Fitting an antibody to a mixed surface on an ABM domain protein

An antibody approaching this site on an ABM domain-containing protein from Mycoplasmopsis synoviae meets two kinds of chemistry at once. The helices expose greasy and aromatic side chains beside lysines and glutamates, and a polar loop runs alongside. A binder has to cover the nonpolar patches without burying a charge that has no partner.

Target sequence: MIFIKATLYKVASEKIKGFIDYLYVFVKKSQMQELNLSFEYAITKKDQEVVSVLLVQRWTNKQAYEAFVTKEEFKKEFFTLKSFAKETSLVFEVTTAK

Starting antibody Fv: VH: QVQLVQSGAEVKKPGASVKVSCKASGYTFLYRAIHWVRQAPGQGLEYMGWIEPLEGKTNYAQKFQGRVTMTRDTSISTVYMEVRRLRSDDTAVYYCATGKNILGVWGQGTLVTVSS VL: DIVMTQSPSSLSASVGDRVTITCRASQNIRSFLHWYQHEPGKAPKLLIYAASILKGGVTSRFSGSGSGTDFTLTISTLQPEDFATYYCLQSNGEVFTFGGGTKVDIK

Heavy-chain residues carry the prefix H:, light-chain residues carry L:, and unprefixed residues belong to the target. Numbering runs sequentially along each chain. Every structure and change in binding here is computed, not measured. Each mutant is made from the best design so far, called the template, and compared with it.

Problem: L:Ser31 in CDR-L1 grazes Val25, while L:Phe32 rests on Tyr24, Val25, Lys28 and Met32. Is predicted binding lower or higher after L:S31L and L:F32S?

Solution: Much lower, the prediction says, and no reliable pose emerges. Serine probably cannot cover the helix as the ring does, though the leucine may share the blame.

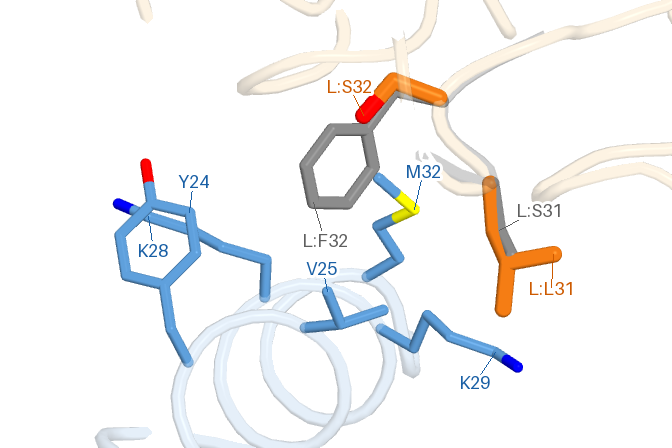
L:F32S and L:S31L on the template's pose near Tyr24, Val25, Lys28 and Met32, with old side chains gray, new ones orange and target residues blue. Each close-up shows one of several predicted models, with close polar atoms joined by dashes; the text follows the consensus of the predictions, so the two can differ.

Problem: H:Asn101 in CDR-H3 brushes Met32 and Glu34, and L:Phe32 covers the helix. Is H:N101Y with L:F32E harmful or helpful?

Solution: Very harmful, apparently, with no dependable pose predicted. Glutamate puts a charge against a largely nonpolar patch, and tyrosine may crowd the loop.

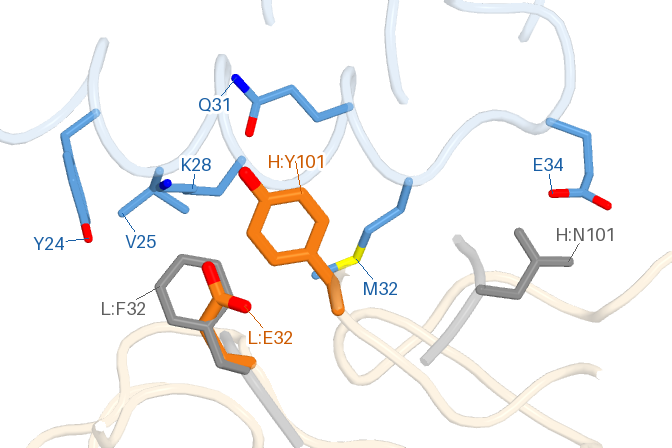
L:F32E and H:N101Y on the template's pose near Tyr24, Val25, Met32 and Glu34.

Problem: H:Lys100 lies against Met32 and hydrogen-bonds to the Asn36 backbone, while L:Arg30 leans on Tyr24 and Val25. Could H:K100S and L:R30S boost predicted binding?

Solution: No, they likely reduce it sharply, and the model finds no convincing pose. Serine is presumably too short to reach what these long side chains touch.

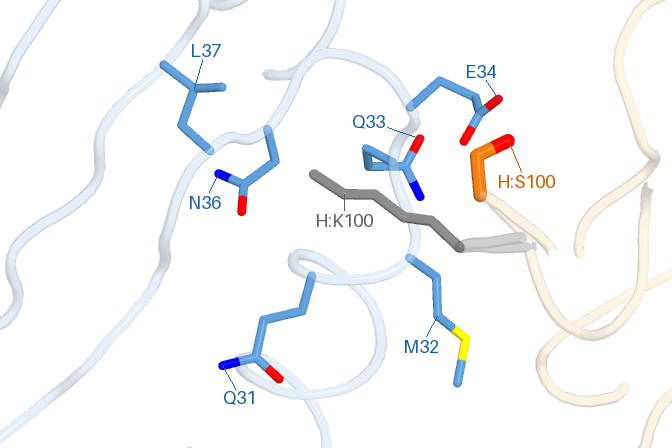
H:K100S on the template's pose near Met32 and Asn36.

Problem: L:Arg30 touches Tyr24 and Val25, and the framework residue L:Tyr49 meets Met32 and hydrogen-bonds to Gln33. Which is predicted to bind more strongly, the template or a mutant with L:R30L and L:Y49F?

Solution: The template, by prediction. L:Leu30 keeps Val25 but loses Tyr24. L:Phe49 sits against Met32 and Gln33 but has no hydroxyl for the hydrogen bond. Either loss could matter.

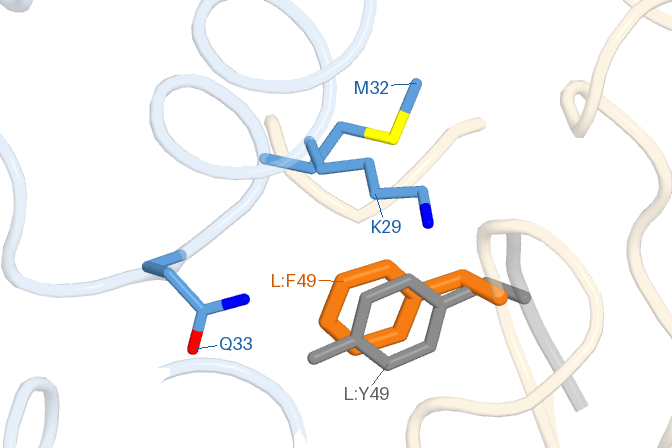
L:Y49F beside Lys29, Met32 and Gln33.

Problem: L:Phe32 spans the helix from Tyr24 to Met32, and L:Ile53 in CDR-L2 touches Phe74. Do L:F32Y and L:I53K lower or raise modelled binding?

Solution: They lower predicted binding greatly, leaving no trustworthy pose. The added hydroxyl may not fit, or lysine may be a poor partner for Phe74.

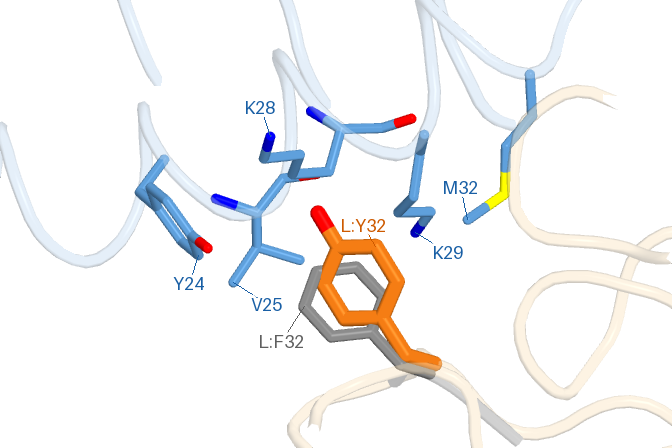
L:F32Y on the template's pose near Tyr24, Val25, Lys28 and Met32.

Problem: L:Tyr49 contacts Met32 and Gln33, and L:Ile53 contacts Phe74. Is L:Y49N with L:I53Y harmful or helpful?

Solution: Very harmful, it seems, as the predicted pose becomes unreliable. Asparagine may fall short of the tyrosine's partners, but the edits cannot be judged separately.

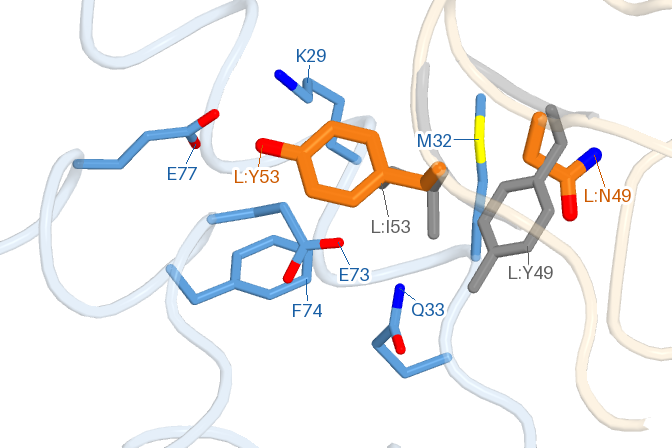
L:I53Y and L:Y49N on the template's pose near Met32, Gln33 and Phe74.

Problem: Neither H:Ala33 in CDR-H1 nor H:Gly104 in CDR-H3 keeps steady contact with the target. Could H:A33D and H:G104S boost predicted binding?

Solution: Yes, they likely do, and this mutant becomes the template. Neither new residue makes a steady contact, but the pose shifts: H:Tyr31 settles on Leu37 and H:Lys100 releases the Asn36 backbone. The effect may be indirect, through loop shape.

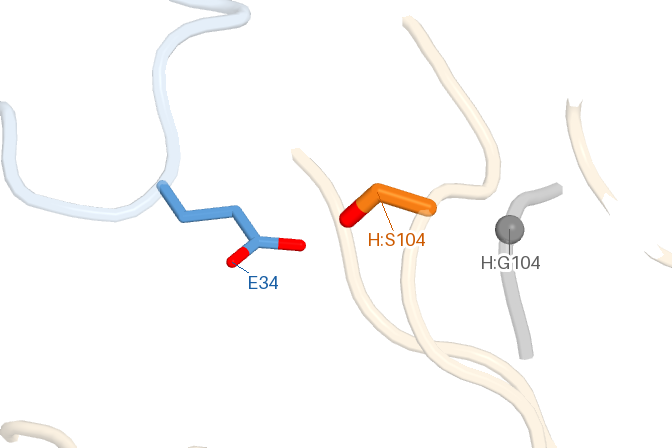
H:G104S near Glu34.

Problem: H:Arg32 now hydrogen-bonds to the backbone of Gln31, Gln33, Glu34 and Asn36, while L:Ser31 skims Val25 and Lys29. Which ranks higher, the template or a mutant with H:R32P and L:S31A?

Solution: The template is predicted to bind far more strongly. Neither new residue holds the target, and in the shifted pose H:Tyr31 leaves Leu37, although H:Lys100 regains Asn36. Proline cannot donate hydrogen bonds, which probably costs the grip on the target's loop.

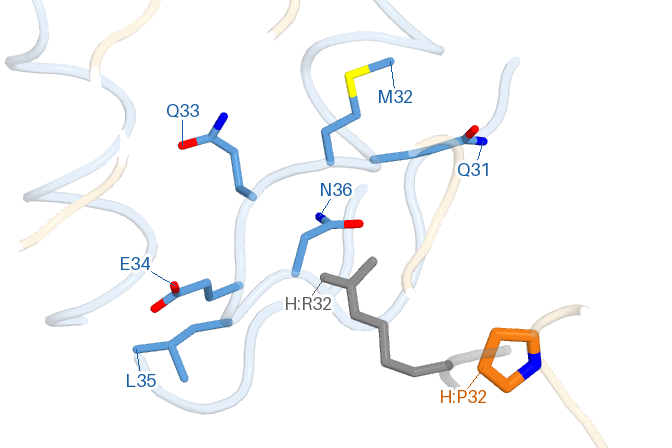
H:R32P beside the target stretch from Gln31 to Asn36.

Problem: H:Tyr31 lies on Leu37 and hydrogen-bonds to Arg58, and L:Phe32 still covers the helix. Is computed binding lower or higher after H:Y31K and L:F32Y?

Solution: Much lower in the model, with no credible pose. Lysine would bring a like charge toward Arg58. L:F32Y has also now appeared in two poor mutants, so both edits are suspect.

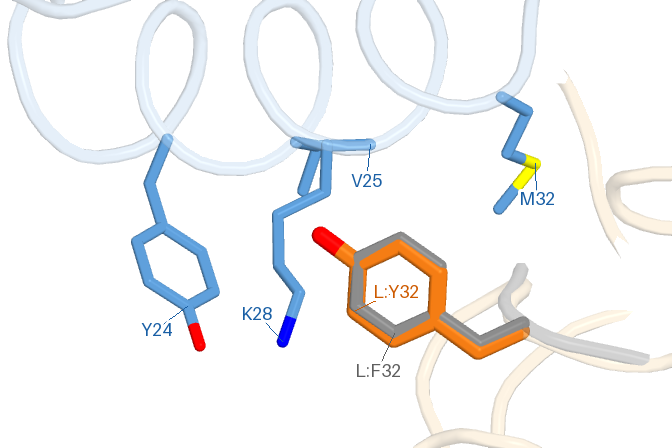
L:F32Y on the template's pose beside Tyr24, Val25, Lys28 and Met32.

Problem: L:Tyr49 hydrogen-bonds to Gln33, and L:Ile53 nestles against Glu73 and Phe74. Is L:Y49K with L:I53K harmful or helpful?

Solution: Very harmful, according to the prediction. L:Lys53 forms a salt bridge with Glu73, but L:Lys49 only grazes Met32. The pose moves, gaining hydrogen bonds to Lys28 and Tyr24 while L:Phe32 leaves Tyr24 and L:Ala50 leaves Lys29. The new polar contacts evidently do not repay what is lost.

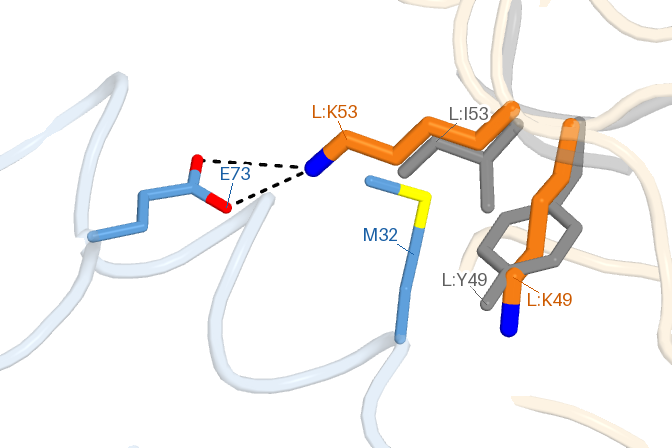
L:Y49K and L:I53K near Met32 and Glu73, with the old binder laid onto the new pose.

Problem: L:Arg30 rests on Tyr24, and L:Ile53 on Glu73 and Phe74. Could L:R30K and L:I53Y strengthen modelled binding?

Solution: Yes, that is the prediction, and both edits enter the template. L:Lys30 keeps Tyr24. L:Tyr53 lies against Lys29, Glu73 and Phe74 and hydrogen-bonds to Glu77, while H:Ser104 gains a hydrogen bond to Glu34. A ring with a polar tip plausibly suits this gap between helices. Its earlier poor showing may reflect L:Y49N or the older pose.

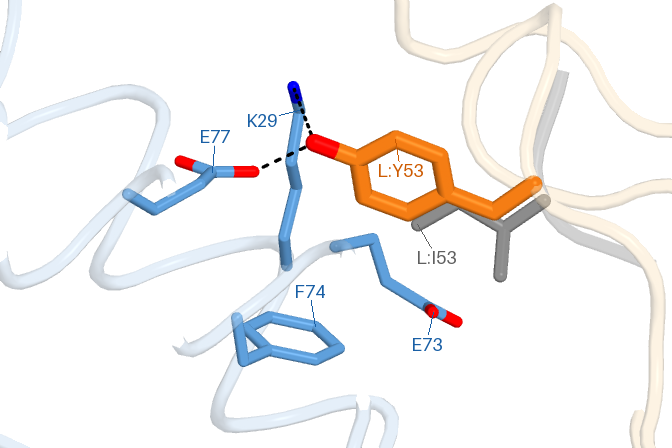
L:I53Y among Lys29, Glu73, Phe74 and Glu77.

Problem: H:Asn101 now hydrogen-bonds to Gln31 and the Lys28 backbone and touches Met32, which L:Phe32 also covers along with Tyr24, Val25 and Lys28. How does H:N101H with L:F32E rank against the template?

Solution: The template appears much stronger in the model, and the mutant finds no reliable pose. Histidine may not reproduce the amide's hydrogen bonds, and glutamate again replaces a nonpolar ring.

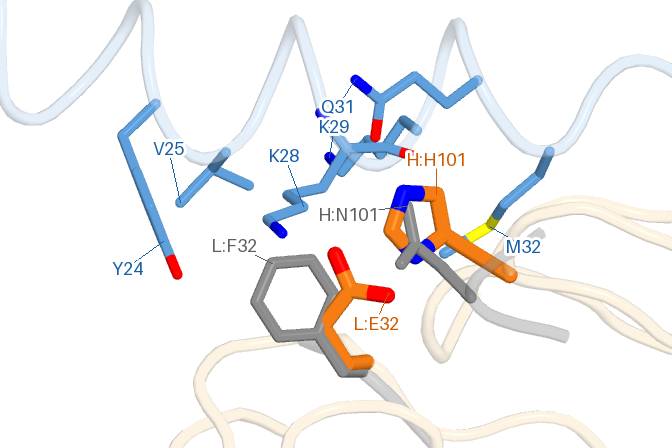
L:F32E and H:N101H on the template's pose near Tyr24, Lys28, Gln31 and Met32.

Problem: H:Val105 in CDR-H3 just reaches Glu34, and L:Tyr53 contacts Lys29, Glu73, Phe74 and Glu77. Is predicted binding lower or higher after H:V105N and L:Y53R?

Solution: Lower, as modelled. H:Asn105 hydrogen-bonds to Glu34, but H:Ser104 stops doing so. L:Arg53 forms a salt bridge with Glu77, yet loses Phe74 and puts positive charge near Lys29, which may outweigh the gain.

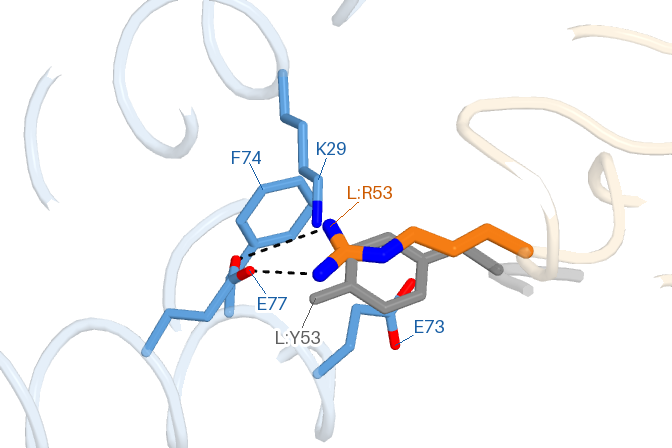
L:Y53R among Lys29, Glu73, Phe74 and Glu77.

Problem: L:Phe32 lies across Tyr24, Val25, Lys28 and Met32, and L:Ala50 in CDR-L2 fits against Lys29. Is L:F32I with L:A50D harmful or helpful?

Solution: Very harmful, apparently, with no firm pose predicted. Branched isoleucine may be no substitute for a flat ring, and aspartate may lack room despite the nearby lysine.

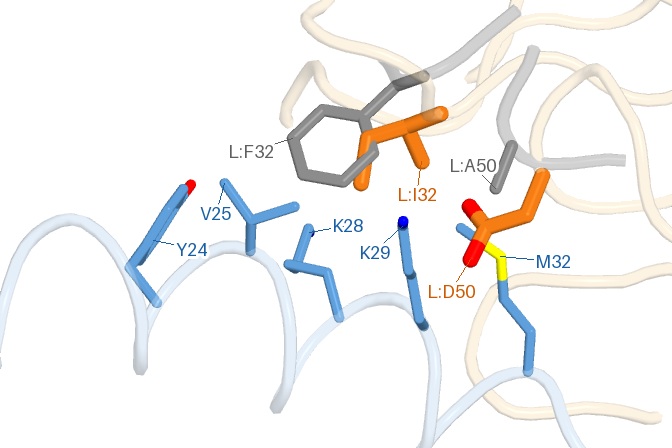
L:F32I and L:A50D near Tyr24, Val25, Lys28, Lys29 and Met32.

Problem: H:Gly26 in CDR-H1 brushes Leu35, and H:Tyr31 engages Leu37 and Arg58. Could H:G26R and H:Y31R boost computed binding?

Solution: No, they are predicted to weaken it greatly. Neither arginine makes steady contact, and H:Arg32 loses its backbone bonds to Gln31, Gln33 and Asn36. H:Lys100 picks up Asn36 and L:Tyr49 meets Met32, but added positive charge near Arg58 may unseat CDR-H1.

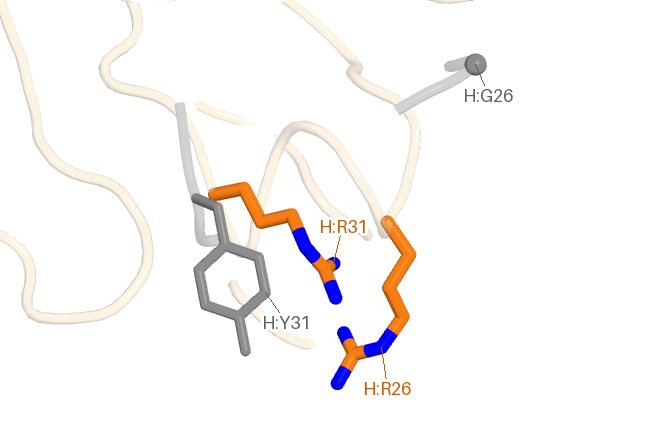
H:Y31R and H:G26R, with the old binder laid onto the new pose and no target residue close enough to draw.

Problem: H:Arg32 hydrogen-bonds to the backbone of Gln31, Gln33 and Asn36, and L:Ser31 lightly touches Val25 and Lys29. Which is expected to bind more strongly, the template or a mutant with H:R32K and L:S31E?

Solution: The mutant is predicted to be stronger and becomes the template. H:Lys32 keeps those backbone bonds, while L:Glu31 leans on Val25 and forms a salt bridge with Lys29. H:Asn101 also settles against Lys28, though L:Phe32 loses Tyr24 and H:Ser104 loses its Glu34 hydrogen bond. The salt bridge is a plausible contributor, but neither edit is tested alone.

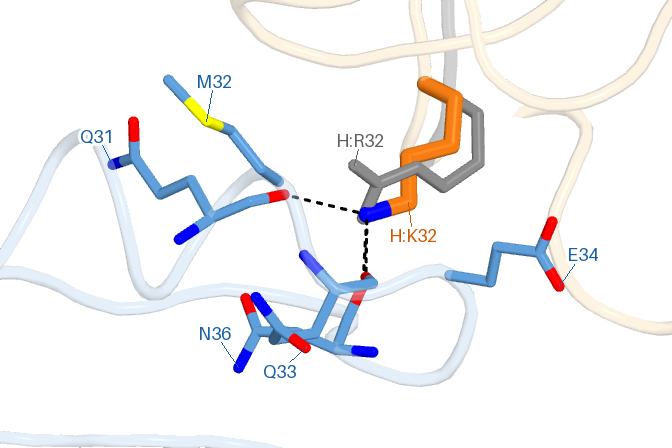
H:R32K beside Gln31, Gln33 and Asn36.

Problem: H:Ser104 rests against Glu34, while L:Tyr53 touches Glu73 and Phe74 and hydrogen-bonds to Lys29 and Glu77. Is modelled binding lower or higher after H:S104G and L:Y53T?

Solution: Lower, the calculation suggests. H:Gly104 makes no steady contact, L:Thr53 manages only a hydrogen bond to Glu73, and L:Lys55 loses its salt bridge with Glu34. Threonine is probably too short to span the two helices.

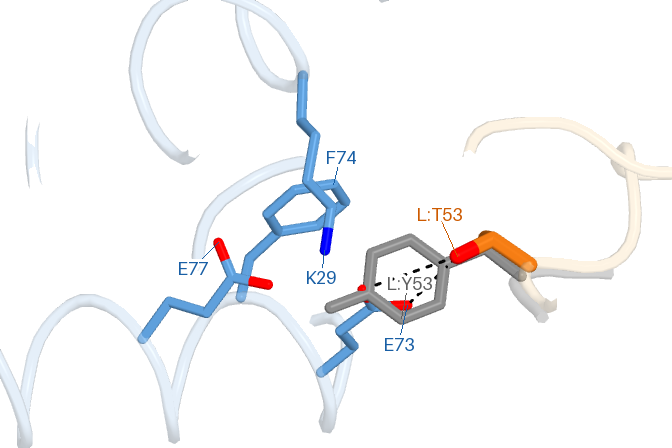
L:Y53T near Lys29, Glu73, Phe74 and Glu77.

Problem: H:Asn101 touches Met32 and hydrogen-bonds to Gln31 and the Lys28 backbone, and H:Ser104 meets Glu34. Is H:N101V with H:S104Y harmful or helpful?

Solution: Very harmful, by prediction. H:Val101 touches the same residues without the hydrogen bonds, and H:Tyr104 lies on Glu34. Packing grows at Ile2 and Met32, but H:Tyr31 loses its bond to Arg58, and H:Lys32 its bonds to Gln31 and Gln33. Extra nonpolar contact seems unable to replace this polar network.

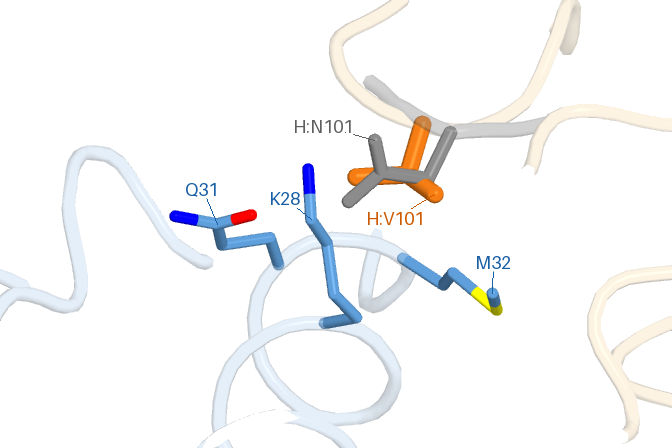
H:N101V beside Lys28, Gln31 and Met32.

The best design carries H:R32K, H:A33D, H:G104S, L:R30K, L:S31E and L:I53Y. It is predicted to bind far better than the starting antibody, with a confidently modelled interface.

Final sequence: VH: QVQLVQSGAEVKKPGASVKVSCKASGYTFLYKDIHWVRQAPGQGLEYMGWIEPLEGKTNYAQKFQGRVTMTRDTSISTVYMEVRRLRSDDTAVYYCATGKNILSVWGQGTLVTVSS VL: DIVMTQSPSSLSASVGDRVTITCRASQNIKEFLHWYQHEPGKAPKLLIYAASYLKGGVTSRFSGSGSGTDFTLTISTLQPEDFATYYCLQSNGEVFTFGGGTKVDIK

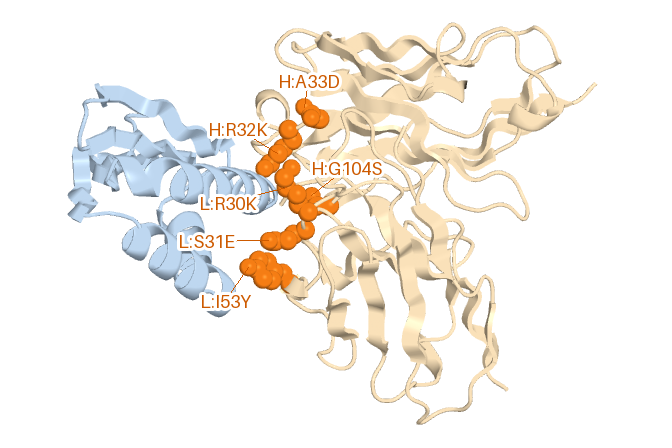
The final complex, with the target pale blue, the binder pale orange and side chains that differ from the start as orange spheres.

Because the edits come in pairs, lessons about single positions are inferences. On the helix, the predictions favor nonpolar cover for Val25 and Met32, centered on L:Phe32 and supported at Met32 by H:Ile102 and L:His34. Around it they favor a long basic side chain at L:30 on Tyr24, glutamate at L:31 to pair with Lys29, alanine at L:50, and tyrosine at L:53 reaching Phe74 and Glu77.

Along the target's loop they favor hydrogen bonding: lysine or arginine at H:32 for the backbone, asparagine at H:101 for Lys28 and Gln31, and tyrosine at L:49 for Gln33. H:Tyr31 covers Leu37 and bonds to Arg58, H:Lys100 stays long enough to touch Gln31, and H:Ser104 and L:Lys55 meet Glu34. The predictions argue against replacing L:Phe32, putting positive charge at H:31 or L:53, and trading these hydrogen bonds for nonpolar bulk.